# Shaping a minibinder against a VRR-NUC domain-containing protein

The target, a VRR-NUC domain-containing protein: MPSPKTAFIPKISEVQFQQQVIDLARIYGYHLTYHPFDSRRSRAGWPDLVLANSARSRVLIRELKTDVGKVSPDQLEWLGVLQLSGINAGVWRPMDLRNGHIIKDLRGDE

The starting 90-residue minibinder: SEEEKKEEDKKLKEIIKVLSRQFKRNVKKNPEKKKLYNKLYFPIVAFLLLQSGSPKFTKESLEEIKKSPDFKELSEEEKEAIIEMAKERA

Computed backbone of the complex, before any changes:
Amino acid sequence: MPSPKTAFIPKISEVQFQQQVIDLARIYGYHLTYHPFDSRRSRAGWPDLVLANSARSRVLIRELKTDVGKVSPDQLEWLGVLQLSGINAGVWRPMDLRNGHIIKDLRGDE
Amino acid sequence: SEEEKKEEDKKLKEIIKVLSRQFKRNVKKNPEKKKLYNKLYFPIVAFLLLQSGSPKFTKESLEEIKKSPDFKELSEEEKEAIIEMAKERA
Repeated sequence: MPSPKTAFIPKISEVQFQQQVIDLARIYGYHLTYHPFDSRRSRAGWPDLVLANSARSRVLIRELKTDVGKVSPDQLEWLGVLQLSGINAGVWRPMDLRNGHIIKDLRGDE
Repeated sequence: SEEEKKEEDKKLKEIIKVLSRQFKRNVKKNPEKKKLYNKLYFPIVAFLLLQSGSPKFTKESLEEIKKSPDFKELSEEEKEAIIEMAKERA
């Protein structure tokens, strides 16, 4: 009985994207997940999401954005510090799920 | 709630253990970067611990890391590389 003439399909929100990422990460063994509860305090630029796979001793730290969201200078500085320390840190957007980049990161191929 | 805080603290402690193991592996894989990794590891772990035990997770925390002796020993070229690497992944 659905007969929508033309339905606006809203873009995925960051919250919905975060949940998809967490669910997918758990499939790849990242059962330890953390994200800040207070976004005002996390707005010092610390990335949104920490994912840890205990069996593989592997941690990913990711800033999550919409496809068009901008990465702030504070966020860039934190990502750079993390990358210099050897931590796998970066930005994920919904397009990275669609094109397989997130899965490649979670697999940590070879 | 108090139960939610305890559960988050437990997860953060476990994540820090995983990070410590990854850090040790990173040092073994890149021994030439050992000094750099040691300089950055402790501030990052402290930052994560502040999230578990403190409601303040602020821009001041990053400024404190930047004032640490470990970070001050980075050359201006290394500091600029931080920004450029982050831009490439944004």

Binder helix 1 lay along the target's strand residues L32, A52, S57 and V59, while helix 2 met target W46, W78 and the stretch from L82 to I87. All structures and binding effects here were predicted from modelled interfaces, not measured. Each design was compared with the baseline, the best one so far, and replacement positions always refer to the binder.

## Around the edges of the interface

The first design changed K to R at position 66, a helix 3 residue with no stable target contact. Predicted binding was essentially unchanged. The pose shifted, but arginine found no lasting partner either, and the baseline stayed.

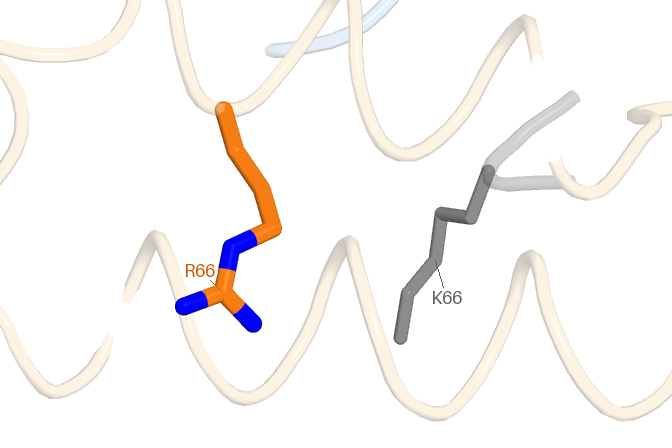
K to R at position 66, with no target residue close enough to draw; close-ups show old side chains gray, new ones orange and target residues blue. In every panel, a dashed line is a polar contact in that particular model; some don't hold up in repeat predictions, and the text doesn't count them.

Next came F to W at position 57, also in helix 3 and without a regular partner. The predicted effect was neutral. The larger ring made no lasting contact and was not kept.

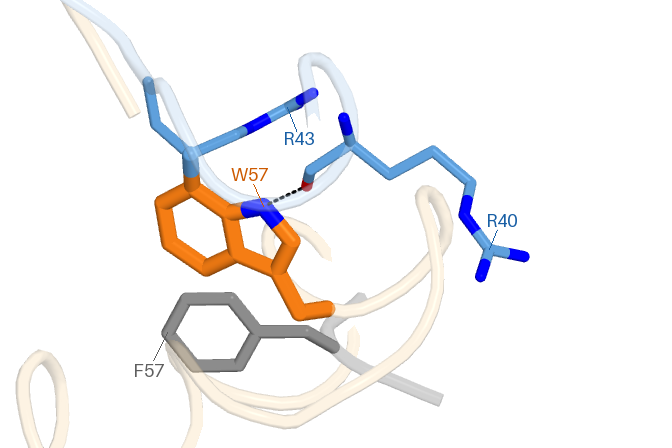
F to W at position 57, with target R40 and R43.

Three replacements followed: Q to I at position 51, which grazed target Y34, and I to R at 82 and M to V at 85, both off the interface. Predicted binding again held level, leaving the baseline in place. Although the pose moved, I51 still only brushed target Y34 and the others gained nothing.

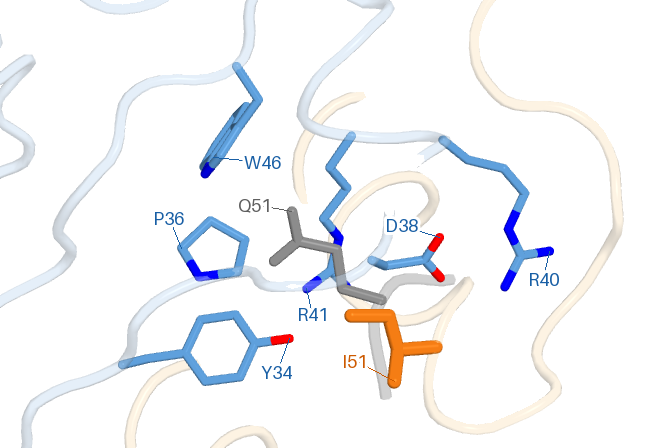
Q to I at position 51, with target Y34, R41 and W46 among its neighbors.

Another design combined Y to F at position 41, P to F at 43, S to L at 61 and R to N at 89, none previously in steady contact. It was predicted to bind more tightly and became the baseline. Only N89 reached the target, grazing R41. Elsewhere, binder F47 packed on target R43, binder Q51 on target W46, and binder E88 formed a salt bridge with target R43, while binder I44 left target I87. Removing a proline may have helped helix 2 settle, but no replacement was tested alone.

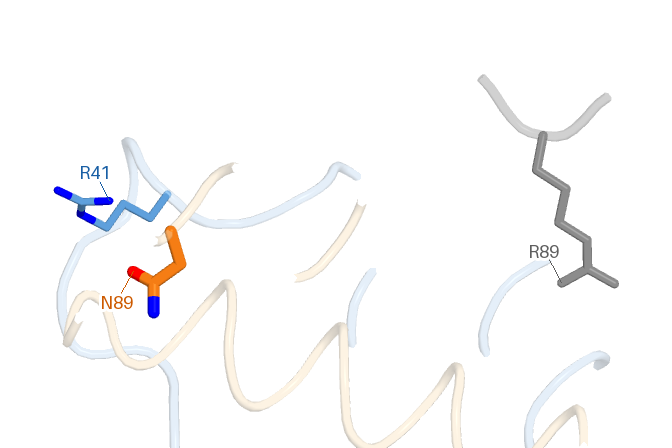
R to N at position 89, with target R41.

The next replacements were K to I at position 11, which hydrogen-bonded to the target's T33 backbone; F to N at 23, which rested on target S85 and I87; and K to E at 56, which had no partner. The predicted effect was positive, and all three were carried forward. Yet I11 merely skimmed target L32 and T33, N23 skimmed target S85, and helix 1 lost some packing. The contacts did not explain the gain.

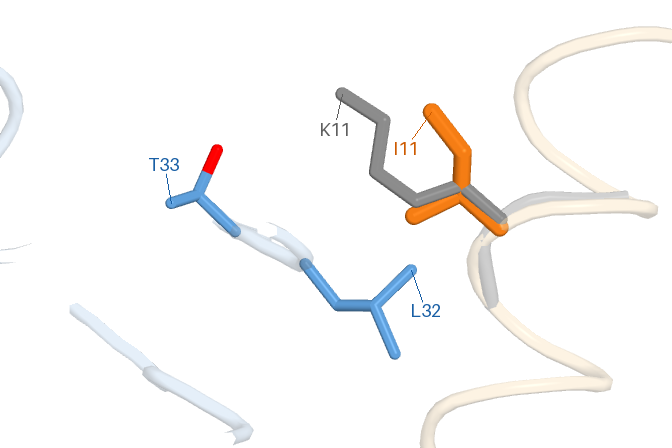
K to I at position 11, with target L32 and T33.

## The faces of helices 1 and 2

In helix 2, one design changed L to F at position 40, I to K at 44 and F to H at 47. The old residues packed, respectively, on target L84 and S85, on L82, and on R43, W46 and W78. Predicted binding was far weaker, so the baseline stood. No reliable complex emerged, plausibly because charged and polar groups had entered a largely hydrophobic patch.

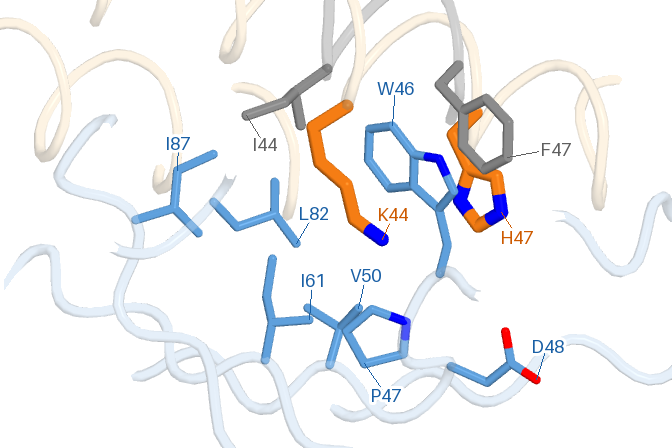
F to H at position 47 and I to K at 44, with target residues including W46, L82 and I87.

Helix 1 received E to D at position 14, L to R at 19 and R to Q at 21. Binder E14 had lain against target L32, L19 against target V59 and I87, and R21 had hydrogen-bonded to target S54 and S57. The predicted effect was strongly negative, and the design was dropped. Its placement was uncertain; a charge facing valine and isoleucine was one likely cause.

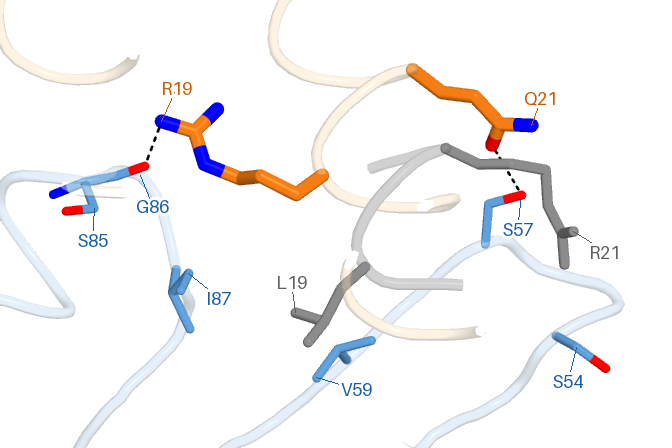
L to R at position 19 and R to Q at 21, with target S54, S57, V59 and I87.

Q to I at position 51 then returned alone. By now the glutamine hydrogen-bonded to target Y34 and S42 and packed on S42 and W46. Predicted binding hardly moved, and glutamine stayed. Isoleucine packed on target R41 and W46, while binder L48 left target Y34, suggesting that nonpolar contact could stand in for those hydrogen bonds.

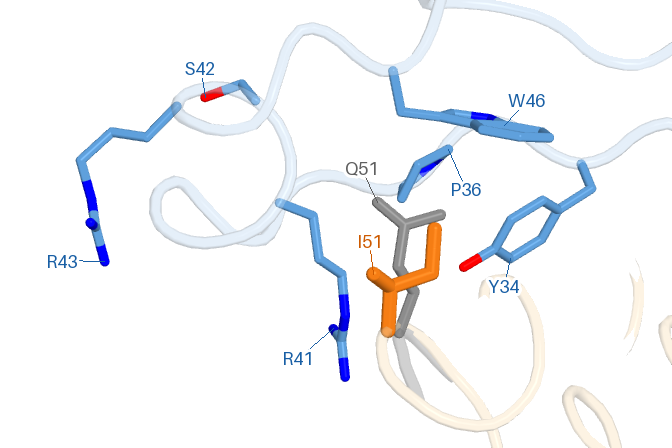
Q to I at position 51, with target Y34, R41, S42 and W46.

The following design carried R to E at position 25, N to Q at 26 and Y to L at 37. The first two originals hydrogen-bonded to the target backbone at S57 and G86, respectively, and the tyrosine packed on target S85. It was predicted to bind much more weakly and was set aside. L37 kept its packing, but E25 and Q26 only grazed their partners. Losing the backbone bonds together probably contributed.

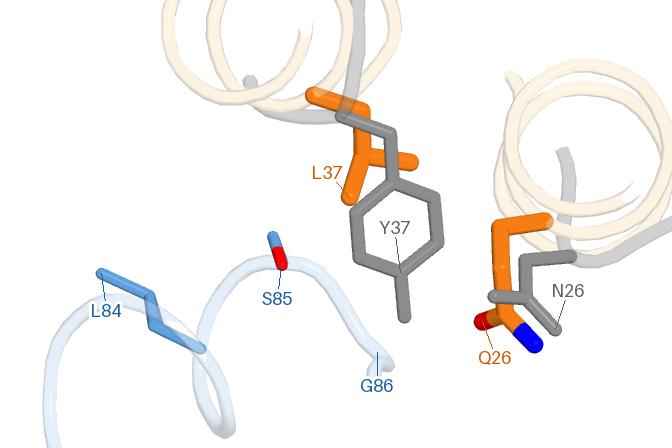
Y to L at position 37 and N to Q at 26, with target L84, S85 and G86.

Another paired R to E at position 21 and R to S at 25, the arginines bonding around target S54 and S57, with L to W at 50, which brushed target R43, and A to Y at 90, which had no partner. Predicted binding was about equal, and the baseline remained. E21 retained a bond to target S57, while S25 and Y90 made no stable contact. W50 packed along target R41 to R43 and bonded through its backbone to R41, perhaps offsetting the lost arginine contacts.

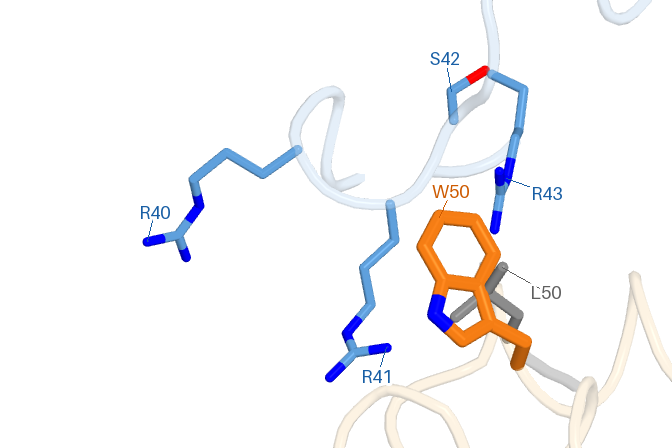
L to W at position 50, with target R40, R41, S42 and R43.

Next were N to D at position 26, Y to E at 37 and F to S at 47, previously touching target G86, S85, and R43, W46 and W78, respectively. The predicted effect was negative, so none was kept. D26 lost the backbone bond, and E37 lost contact. S47 hydrogen-bonded to target W46 and still touched both tryptophans, but no longer R43. Aspartate cannot donate asparagine's hydrogen bond, and serine offers little surface, so both may have contributed.

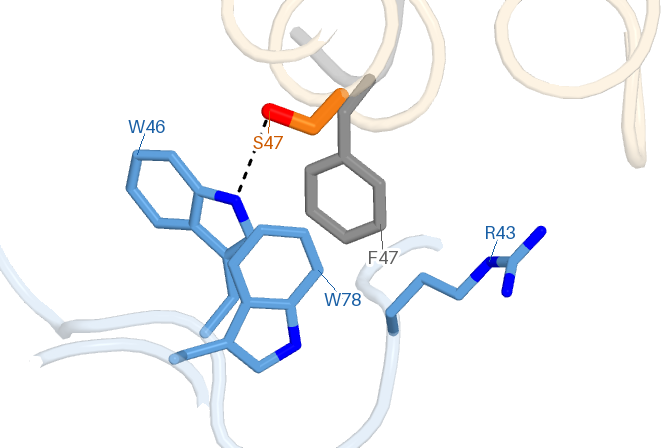
F to S at position 47, with target R43, W46 and W78.

Four replacements then spanned both helices: I to V at position 15 (packing on target L32 and Y34), Q to S at 22 (packing on target R58 and V59, bonding to the latter's backbone), L to Q at 36 (on target L84) and Q to H at 51 (on target Y34, S42 and W46). Much weaker binding was predicted, and the baseline held. The binder could not be placed reliably; shorter side chains at 15 and 22 may have left gaps.

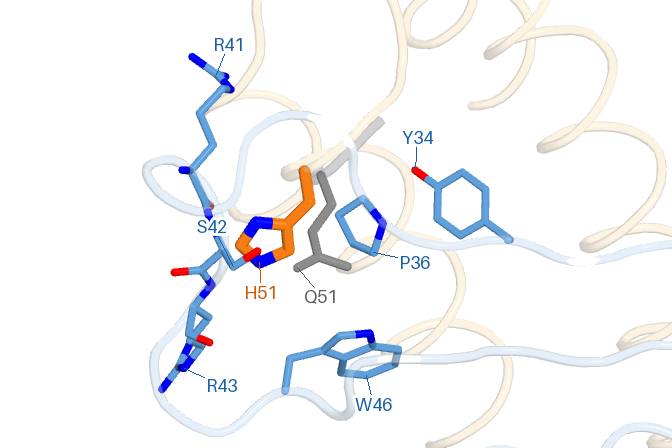
Q to H at position 51, with target residues including Y34, S42 and W46.

Another design made L to R at position 19, Q to R at 22, N to G at 26 and L to R at 40, whose originals covered target R58, V59 and L84 to I87. It too was predicted to bind far more weakly and was discarded. No dependable arrangement appeared. Crowding arginines onto a mostly nonpolar surface beside target R58 was a plausible cause.

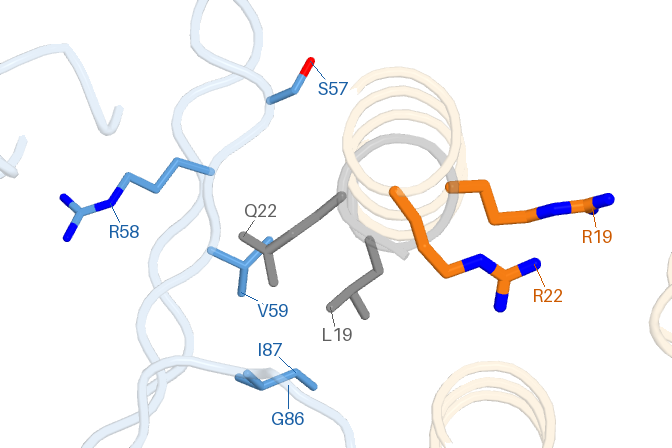
Q to R at position 22 and L to R at 19, overlaid on the baseline pose with target R58, V59 and I87.

The next set was I to M at position 15 (on target L32 and Y34), R to T at 25 (on target S57), Y to H at 37 (on target S85) and F to V at 43 (by now on target W78). Predicted binding fell sharply, and the baseline was retained. M15 added target T33 and V50, and H37 bonded to the target's S85 backbone. However, T25 lost contact, V43 only skimmed target W78, and binder Q22 lost its backbone bond. These losses apparently outweighed the additions.

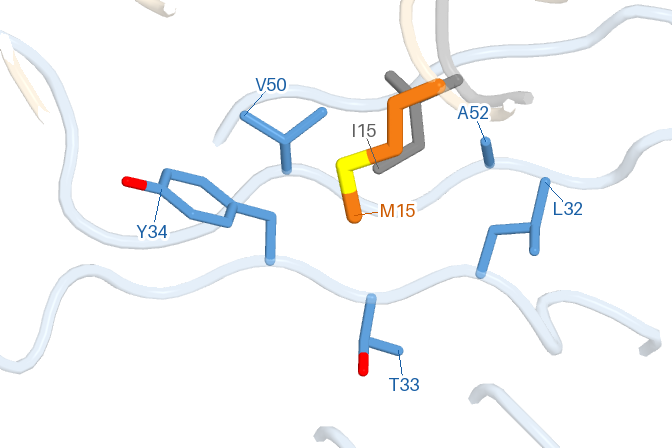
I to M at position 15, with target L32, T33, Y34, V50 and A52.

Then came R to H at position 25, F to Y at 47 and S to R at 52. The originals touched target S57, the R43, W46 and W78 cluster, and Y34, respectively. A large negative effect was predicted, ruling the design out. Y47 kept its packing and bonded to the target's R43 backbone; R52 packed on target Y34 and F37 and bonded to the H35 backbone. But H25 lost contact and binder Q22 again lost its bond, hinting that helix 1 had loosened.

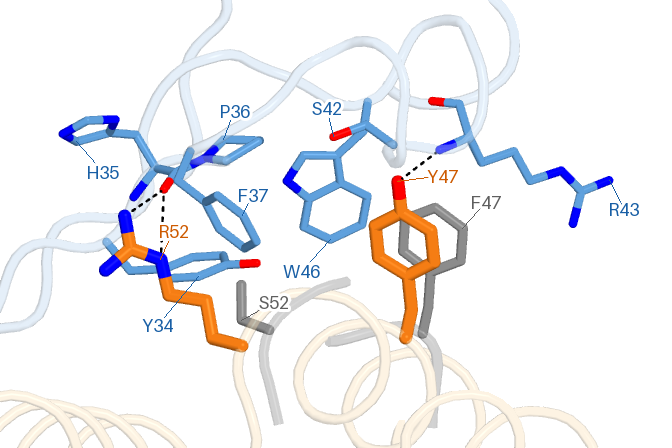
F to Y at position 47 and S to R at 52, with target Y34, H35, F37, R43 and W46.

## Helix 1, the tail and helix 3

One design combined L to F at position 19 (on target V59 and I87), R to Q at 25 (on target S57), E to Q at 88 (salt-bridged to target R43) and A to Q at 90 (no partner). It was predicted to bind more weakly and was not adopted. F19 kept only target I87, Q25 grazed target R56 and S57, and the salt bridge vanished. Any of these could have mattered.

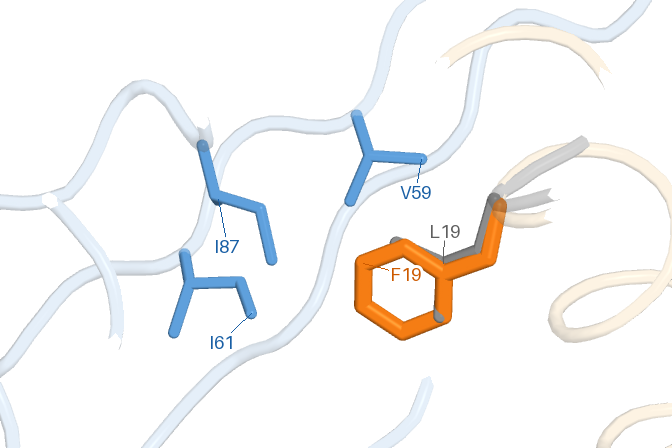
L to F at position 19, with target V59, I61 and I87.

F to L at position 57 revisited a residue without steady target contact. Tighter binding was predicted, making this the baseline. Leucine had no partner either, but binder L12 regained target Y34 and binder I15 regained target A52, while binder L48 left target Y34. Since tryptophan had been neutral in the starting design, a smaller side chain may have indirectly improved how the helices sat.

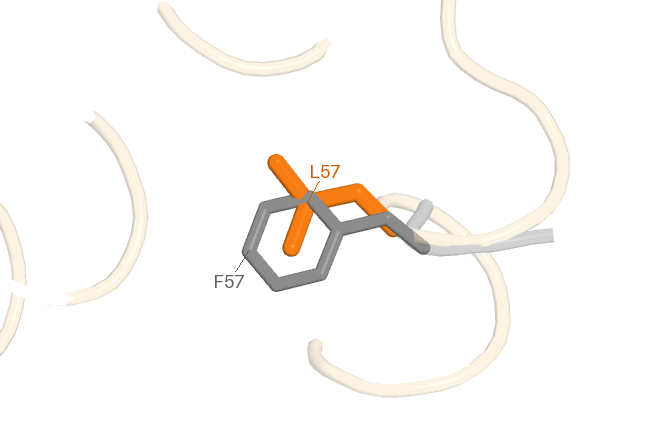
F to L at position 57, with no target residue close enough to draw.

## What the target favors

That last design was the best overall, with a confidently modelled interface and much tighter predicted binding than the start. It carried I11, N23, F41, F43, E56, L57, L61 and N89.

Its sequence: SEEEKKEEDKILKEIIKVLSRQNKRNVKKNPEKKKLYNKLFFFIVAFLLLQSGSPELTKELLEEIKKSPDFKELSEEEKEAIIEMAKENA

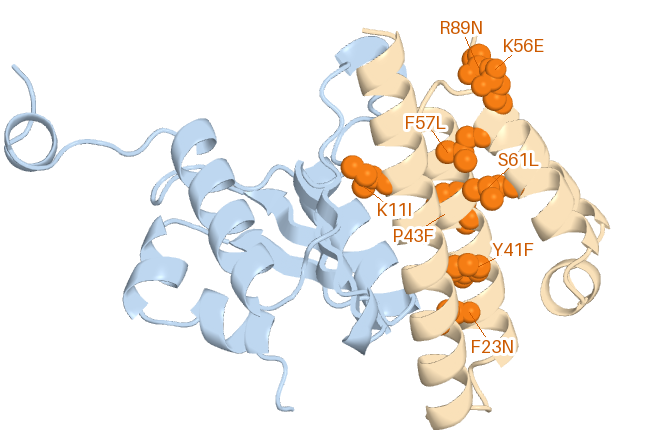
The final complex, with the target pale blue, the binder pale orange and changed side chains as orange spheres.

The predictions favor two hydrophobic patches. Binder I15, V18 and L19 supply aliphatic side chains against target L32, A52, V59 and I87. Binder L36, L40, F43, I44 and F47 cover target W46, W78, L82 and L84, with phenylalanines against the tryptophans and binder Y37 alongside on target S85.

Around these patches, they favor hydrogen-bond donors that reach the target backbone, at binder R21, Q22, R25 and N26, and an acidic E88 facing target R43. Position 51 tolerated isoleucine, and both arginines were replaced without predicted cost in one design that also added W50.

They disfavor charges at 19, 40 or 44, a small or polar residue at 47, and giving up several backbone bonds together, although these lessons came from combined replacements. Extra contacts alone did not ensure a predicted gain, and the gains that did appear came largely with replacements outside the main contact patches.